Interviewer: How does a nanobody grip a surface where flexible, positively charged side chains lie among aromatic and aliphatic ones? That is the problem at this site on RecF, a DNA replication and repair protein from Pseudoalteromonas atlantica.

The target sequence is: MKLDSVQIRNLRNLQHVTFKPSHGVNFILGINGSGKSSILEAIHYLGFGRSFRTSKHKNVIQNEQESFTVFCECLEDSTTQRLGLSRSINDTVSVSINGIKGNKVSDLVSLLPVQIFTPQSSDILLGAPKLRRKYIDWCLFHVEHSFLTCSNAYSRLLKHNNALCRKQQVGYANPQRVYWTDLLAQYGSELTEFRNAMMTRLIPLITSNLAQFLPEFCVEISYYRGWEKGLELNEALTKSADRDYKNGYISVGPHKADVRFKISGKPAQEVLSRGQLRMLVAALQLATTQCLMSYTQKTCIFLLDDVGAELDAAKREVFIDRLLESNTQLFVTAIEEHQLEFIDKYQNKKMFHVEHGQVREES

The starting nanobody is: EVQLVESGGGLVQPGRSLTLSCAASGFTFNEYNYSWYRQAPGKQRELVAFIVGDSTLYKDSVKGRFTISRDNAKNSIYLQMNSLRPEDTALYYCAAETIDWFNGEQSMDYWGQGTQVTVSS

Computed backbone of the complex, before any changes:
Amino acid sequence: MKLDSVQIRNLRNLQHVTFKPSHGVNFILGINGSGKSSILEAIHYLGFGRSFRTSKHKNVIQNEQESFTVFCECLEDSTTQRLGLSRSINDTVSVSINGIKGNKVSDLVSLLPVQIFTPQSSDILLGAPKLRRKYIDWCLFHVEHSFLTCSNAYSRLLKHNNALCRKQQVGYANPQRVYWTDLLAQYGSELTEFRNAMMTRLIPLITSNLAQFLPEFCVEISYYRGWEKGLELNEALTKSADRDYKNGYISVGPHKADVRFKISGKPAQEVLSRGQLRMLVAALQLATTQCLMSYTQKTCIFLLDDVGAELDAAKREVFIDRLLESNTQLFVTAIEEHQLEFIDKYQNKKMFHVEHGQVREES
Amino acid sequence: EVQLVESGGGLVQPGRSLTLSCAASGFTFNEYNYSWYRQAPGKQRELVAFIVGDSTLYKDSVKGRFTISRDNAKNSIYLQMNSLRPEDTALYYCAAETIDWFNGEQSMDYWGQGTQVTVSS
Repeated sequence: MKLDSVQIRNLRNLQHVTFKPSHGVNFILGINGSGKSSILEAIHYLGFGRSFRTSKHKNVIQNEQESFTVFCECLEDSTTQRLGLSRSINDTVSVSINGIKGNKVSDLVSLLPVQIFTPQSSDILLGAPKLRRKYIDWCLFHVEHSFLTCSNAYSRLLKHNNALCRKQQVGYANPQRVYWTDLLAQYGSELTEFRNAMMTRLIPLITSNLAQFLPEFCVEISYYRGWEKGLELNEALTKSADRDYKNGYISVGPHKADVRFKISGKPAQEVLSRGQLRMLVAALQLATTQCLMSYTQKTCIFLLDDVGAELDAAKREVFIDRLLESNTQLFVTAIEEHQLEFIDKYQNKKMFHVEHGQVREES
Repeated sequence: EVQLVESGGGLVQPGRSLTLSCAASGFTFNEYNYSWYRQAPGKQRELVAFIVGDSTLYKDSVKGRFTISRDNAKNSIYLQMNSLRPEDTALYYCAAETIDWFNGEQSMDYWGQGTQVTVSS
């Protein structure tokens, strides 16, 4: 779906903002503190159910307000959809789809695939394996119908099995722990099959994108499933059981999975500069956008926060061009107009100026 | 914040049926996973059943006799208990946990006060 209109109320410094984006690329200019990143945060909230800037919803609500609201109208197959999310100080979440309330956040998020590139996006590579698992799982959530149910069941079983490990650590053995561990292995194996299939789809796309963004490097991409090669998950869980009971947690399985990037046998993050790491992240995010389009024909909404600080001019243009080739609706923030000198070539574009939490479309 | 209140417990003869209800008060009912636990006298608390989306999972000894369900419109969770046995005698608890649909991590547990089920002649 592509956004036809956006309405934002009481989100940070945005008291009441309405604008009608282009289906192509939308450039959002403003100084730091003007509200430009808060516009991206609002759209991101529709696609993720949370902020990319803070884990604390109270920090997103405008001072002295009880809630914020984000509303949009979207076009899908000549049909207008109306989507809304509101979140209050007391953490009440309300989701509206075509005027019907009581929907799940996951129902909203599944309708509106959103990706974001920020100054912190290199954390996918520099951070913990959890961030790389989230990368795969975002694509699976939008592409694989059964993924969410499988992932949630595994997580719930993991929590239960971890609790059994902690009880045995203090001398209480549950006579049914093998039953619960076998269920964990069943769902863990299914989750791993989803992720293996997704990595098989993504690796060729990432490799193709890297030929353009980092042609001087040969990046080896591999998936670590979270346990020893050559074992079934139930065998690995049996092998680790005594250690897990001693330590109080399950130490093997898809919750320990990772995506590994190597150059000449070394971790890519030890070889690449910060700018080169950002190009690797751009290649990763372009690949999930391409995968989404290929398997679902869904349009991705792509948010580029502070593009002038994160990418040099040539690479900004290439990245935007590749995203537009994937039928992506783009929202790009920048501080200064000269950081966007290449924009005159785009026919389907709009320019917005943000000052003191107010948005003005350039005629 | 979720608040959970169980009801429907009581004294019942072996072989009979009982339905437990758990009313969730609070907002965002759909953002939680729900479970039934039980604790028999002198025993540890054990998981009986849980529901995740449309999937239901059961403790082996109750599979085929018990059914967990949820009604999103009434913010309620149910445990239908058929063919009750004396071994099913316990204090039954409803529990709720936050779903993290991207992370797979769960952040908080909520528990009800429990409802007593006694299966005896």

Designer: All structures and binding effects here are computed estimates that only experiments could confirm. Numbering runs sequentially along each chain, without an antibody scheme.

Interviewer: What does glutamate in place of Asp100 do in the binder's CDR3?

Designer: It is predicted to destabilize the complex. Aspartate only grazes target Arg50 and Asn152, and the mutant cannot be placed reliably, so the cause is unclear.

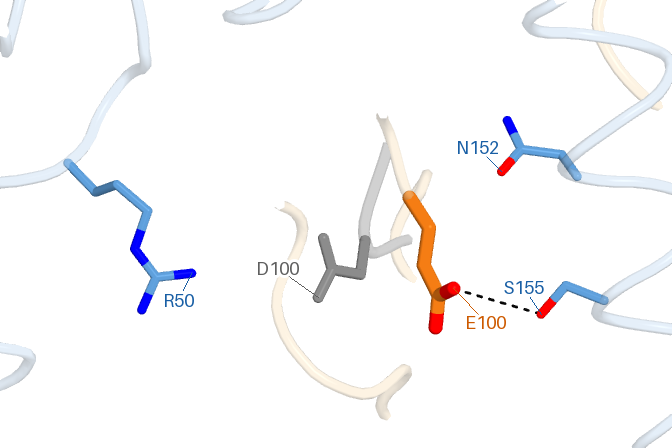
Glutamate (orange) in place of binder Asp100 (gray), with target Arg50, Asn152 and Ser155 (blue). Throughout, dashed lines are the polar contacts of just the one model drawn; a bond that most other predictions lack is treated as absent in the text.

Interviewer: And proline in place of Thr28, in CDR1?

Designer: That is computed to be strongly unfavorable. Threonine lightly brushes target Asp91, Thr92 and Val93. Proline may distort the loop by restricting its backbone, but there is no dependable model to check.

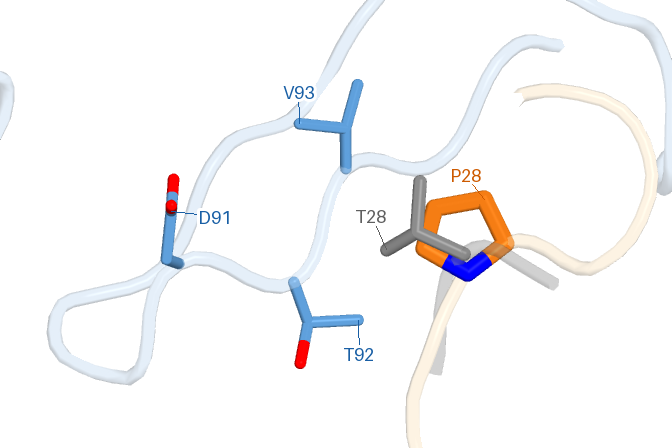
Proline in place of Thr28, with target Asp91, Thr92 and Val93.

Interviewer: What about valine in place of Gln106, in CDR3?

Designer: It is predicted to stabilize the complex greatly, and becomes the baseline. Glutamine has no lasting partner, whereas valine rests against target Ser155 and Lys159, plausibly exploiting lysine's hydrocarbon stem. Binder Trp101 also gains a hydrogen bond to the backbone of target Phe48.

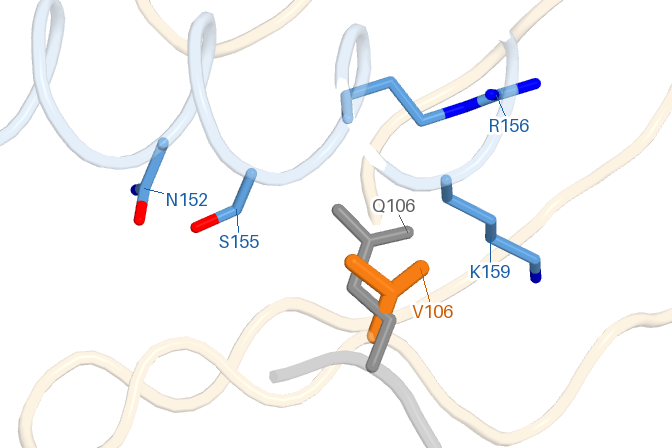
Valine in place of Gln106, with target Ser155, Arg156 and Lys159.

Interviewer: Suppose we combine glutamate in place of Asn30, tyrosine in place of Ser55 and serine in place of Asn103?

Designer: Predicted stability is about unchanged, so the baseline stays. In CDR1, Glu30 trades a hydrogen bond to target Gly102's backbone for packing against Lys104. In CDR2, Tyr55 spreads across target Thr149, Cys150, Ala153 and Tyr187, a patch serine hardly reaches, while CDR3 position 103 remains loosely engaged. More contact brings no net gain here.

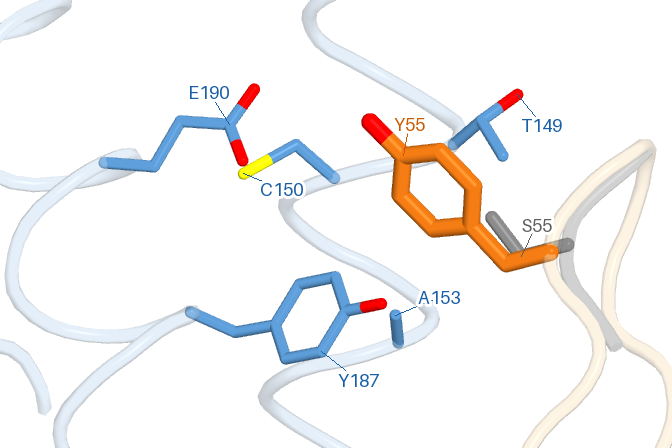
Tyrosine in place of Ser55, with target Thr149, Cys150, Ala153 and Tyr187.

Interviewer: How about asparagine in place of Val52, serine in place of Asn103 and aspartate in place of Val106?

Designer: Together they are predicted to destabilize the complex severely. In CDR2, Asn52 keeps target Asn152 but exchanges Arg156 for Thr149. Ser103 meets target Lys134, and Asp106 leaves valine's patch for a salt bridge with target Lys130. Lost nonpolar packing may outweigh that bridge, though no replacement can be singled out.

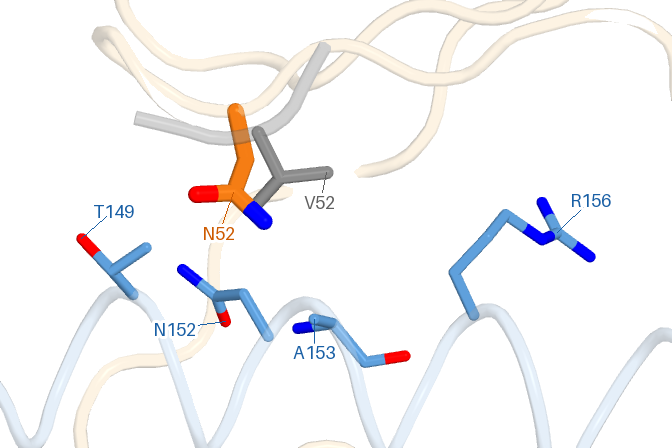
Asparagine in place of Val52, with target Thr149, Asn152 and Arg156.

Interviewer: And phenylalanine in place of Ser55, with glutamine in place of Val106?

Designer: This pair is computed to be very unfavorable. Phe55 gains packing against target Thr149, but Gln106 gives up target Ser155 and Lys159. Given valine's earlier effect alone, its removal probably dominates.

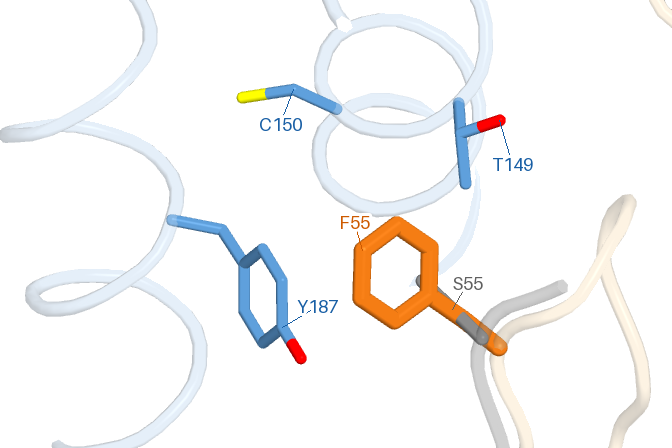
Phenylalanine in place of Ser55, with target Thr149, Cys150 and Tyr187.

Interviewer: What comes of aspartate in place of Asn33, isoleucine in place of Val52 and threonine in place of Asn103?

Designer: The combination is computed to be favorable, and all three enter the baseline. Previously unengaged, CDR1 position 33 forms a salt bridge with target Lys104. Ile52 retains target Arg156 while releasing Asn152, and Thr103 settles against target Lys134, which asparagine only skims. Charge pairing and closer packing may both help, but their shares are unknown.

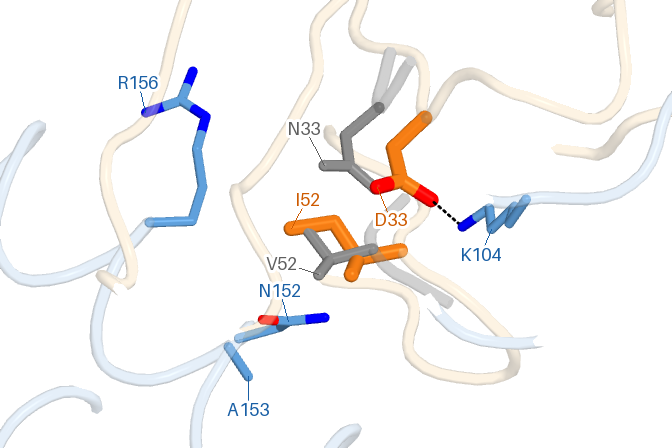
Isoleucine in place of Val52 and aspartate in place of Asn33, with target Lys104, Asn152 and Arg156.

Interviewer: What about lysine in place of Ile52?

Designer: It is predicted to destabilize the complex sharply. Isoleucine lies against target Arg156, where another positive charge could be repelled. That is an inference, since the mutant's binding geometry is uncertain.

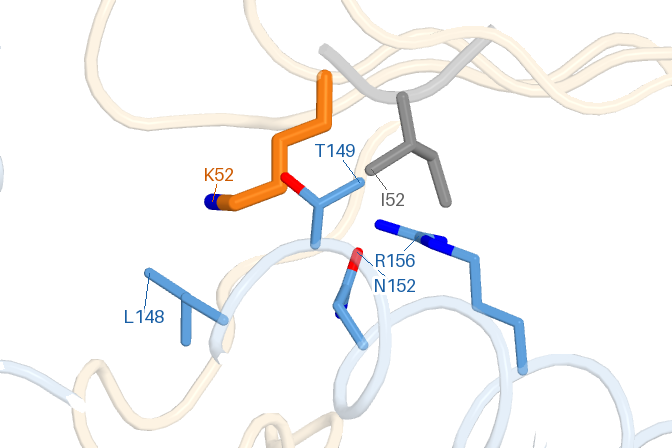
Lysine in place of Ile52, with target Asn152 and Arg156.

Interviewer: And serine in place of Glu31, in CDR1?

Designer: The computed effect is roughly neutral, so glutamate stays. Serine swaps glancing contacts around target Val93 and Lys104 for a hydrogen bond to the backbone of target Asn103, perhaps merely replacing a bond to water.

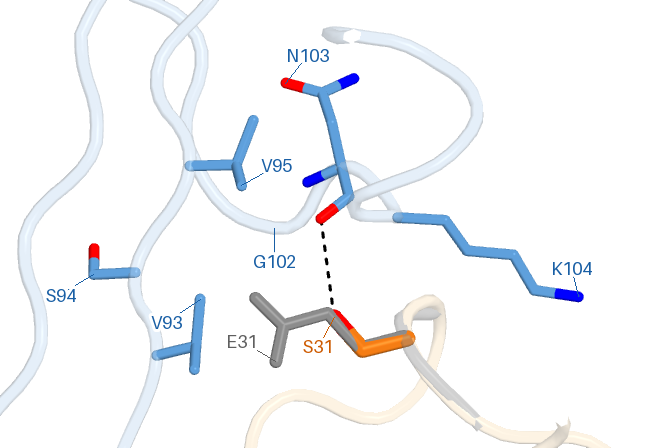
Serine in place of Glu31, with target Val93, Asn103 and Lys104.

Interviewer: How does glycine in place of Lys59 fare, in CDR2?

Designer: Predicted stability hardly moves, and the baseline holds. Both residues make only faint contact with target Gln176, Tyr179 and Trp180, suggesting that lysine contributes little.

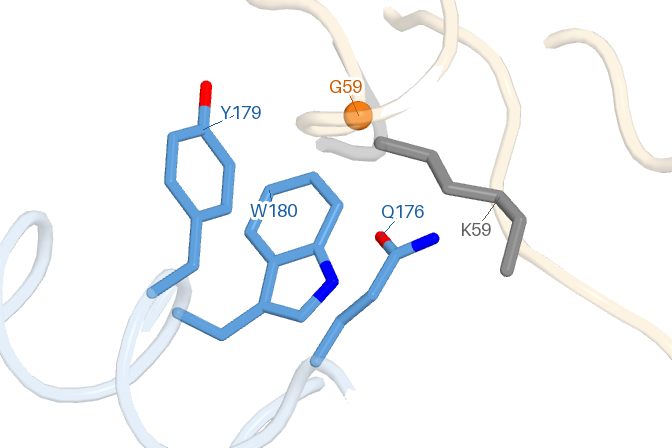
Glycine in place of Lys59, with target Gln176, Tyr179 and Trp180.

Interviewer: And leucine in place of Thr103?

Designer: That is computed to be highly unfavorable. Threonine sits against target Lys134, while the mutant yields no trustworthy arrangement. Since asparagine, serine and threonine all appear tolerable, leucine may be too bulky or nonpolar for this charged neighborhood.

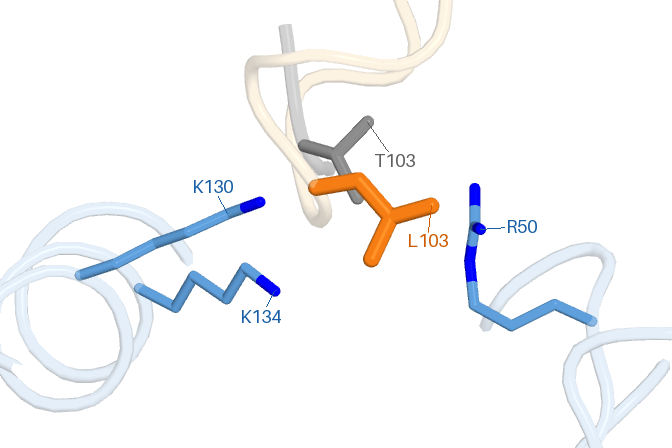
Leucine in place of Thr103, with target Arg50, Lys130 and Lys134.

Interviewer: What does alanine in place of Lys59 do?

Designer: It is predicted to stabilize the complex slightly, and joins the baseline. Alanine nestles against target Trp180, and the backbone of binder Ser61 gains a hydrogen bond to target Gln176. A methyl group may offer a fit that neither glycine nor the long lysine achieves.

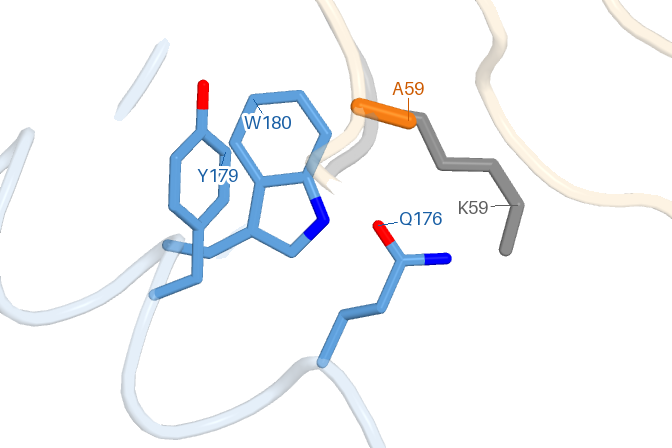
Alanine in place of Lys59, with target Gln176, Tyr179 and Trp180.

Interviewer: How about tryptophan in place of Leu57, in CDR2?

Designer: It is computed to make little difference, so leucine remains. Leucine contacts target Leu157, Leu183 and Tyr187. Tryptophan gives up both leucines, reaches target Ala153 and adds a hydrogen bond to Tyr187, apparently an even trade.

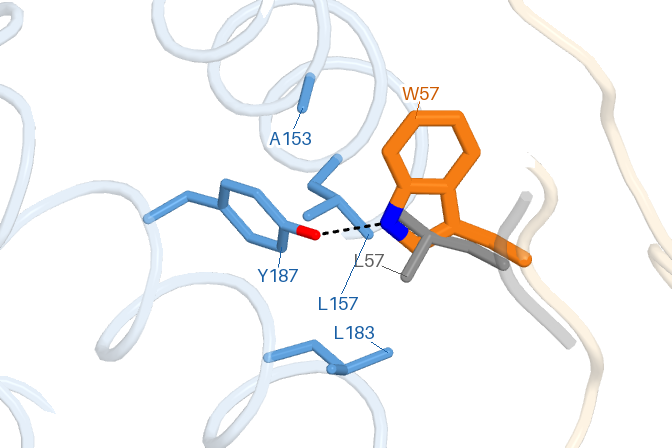
Tryptophan in place of Leu57, with target Ala153, Leu157, Leu183 and Tyr187.

Interviewer: And tryptophan in place of Ser35, with asparagine in place of Gly104?

Designer: This mutant is predicted to destabilize the complex. In CDR1, serine just reaches target Arg156, while tryptophan finds no stable partner. In CDR3, glycine's light touch on target Ser155 gives way to a hydrogen bond with Ser151. However, binder Asp33 loses its bridge to target Lys104, and binder Tyr37 its bond to target Arg156. Tryptophan might displace its neighbors, but either replacement could be responsible.

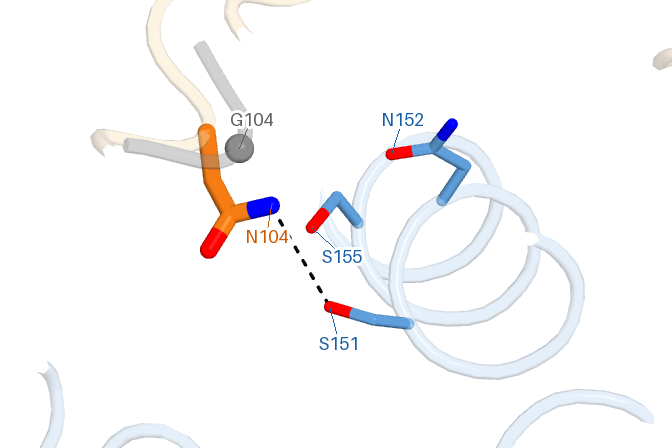
Asparagine in place of Gly104, with target Ser151, Asn152 and Ser155.

Interviewer: Which design comes out best overall?

Designer: The one carrying Asp33, Ile52, Ala59, Thr103 and Val106. It is computed to be far more favorable than the start, with a confidently modelled interface.

Its sequence is: EVQLVESGGGLVQPGRSLTLSCAASGFTFNEYDYSWYRQAPGKQRELVAFIIGDSTLYADSVKGRFTISRDNAKNSIYLQMNSLRPEDTALYYCAAETIDWFTGEVSMDYWGQGTQVTVSS

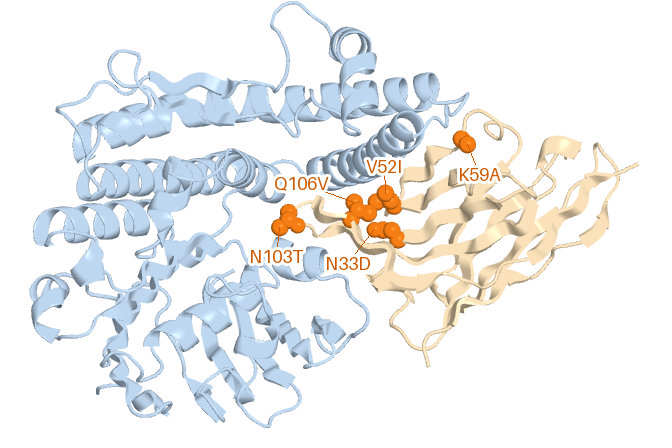
The whole complex, with the target pale blue, the binder pale orange and side chains differing from the start as orange spheres.

Interviewer: So what does this target want from a binder?

Designer: The predictions favor nonpolar packing along its basic side chains, most clearly binder Val106 against target Lys159, and also binder Phe50 and Ile52 against target Arg156. Binder acids Asp33, Glu97 and Asp100 pair with target Lys104, Arg156 and Arg50, respectively. The binder's aromatic Trp101 and Phe102 cover the patch around target Phe48, although no mutant tests them.

Elsewhere on the binder, the predictions favor a small polar residue at 103 and, mildly, alanine at 59. They argue against proline at 28, lysine at 52, glutamate at 100, leucine at 103 and glutamine at 106, and show no clear reward for large aromatics at 35, 55 or 57.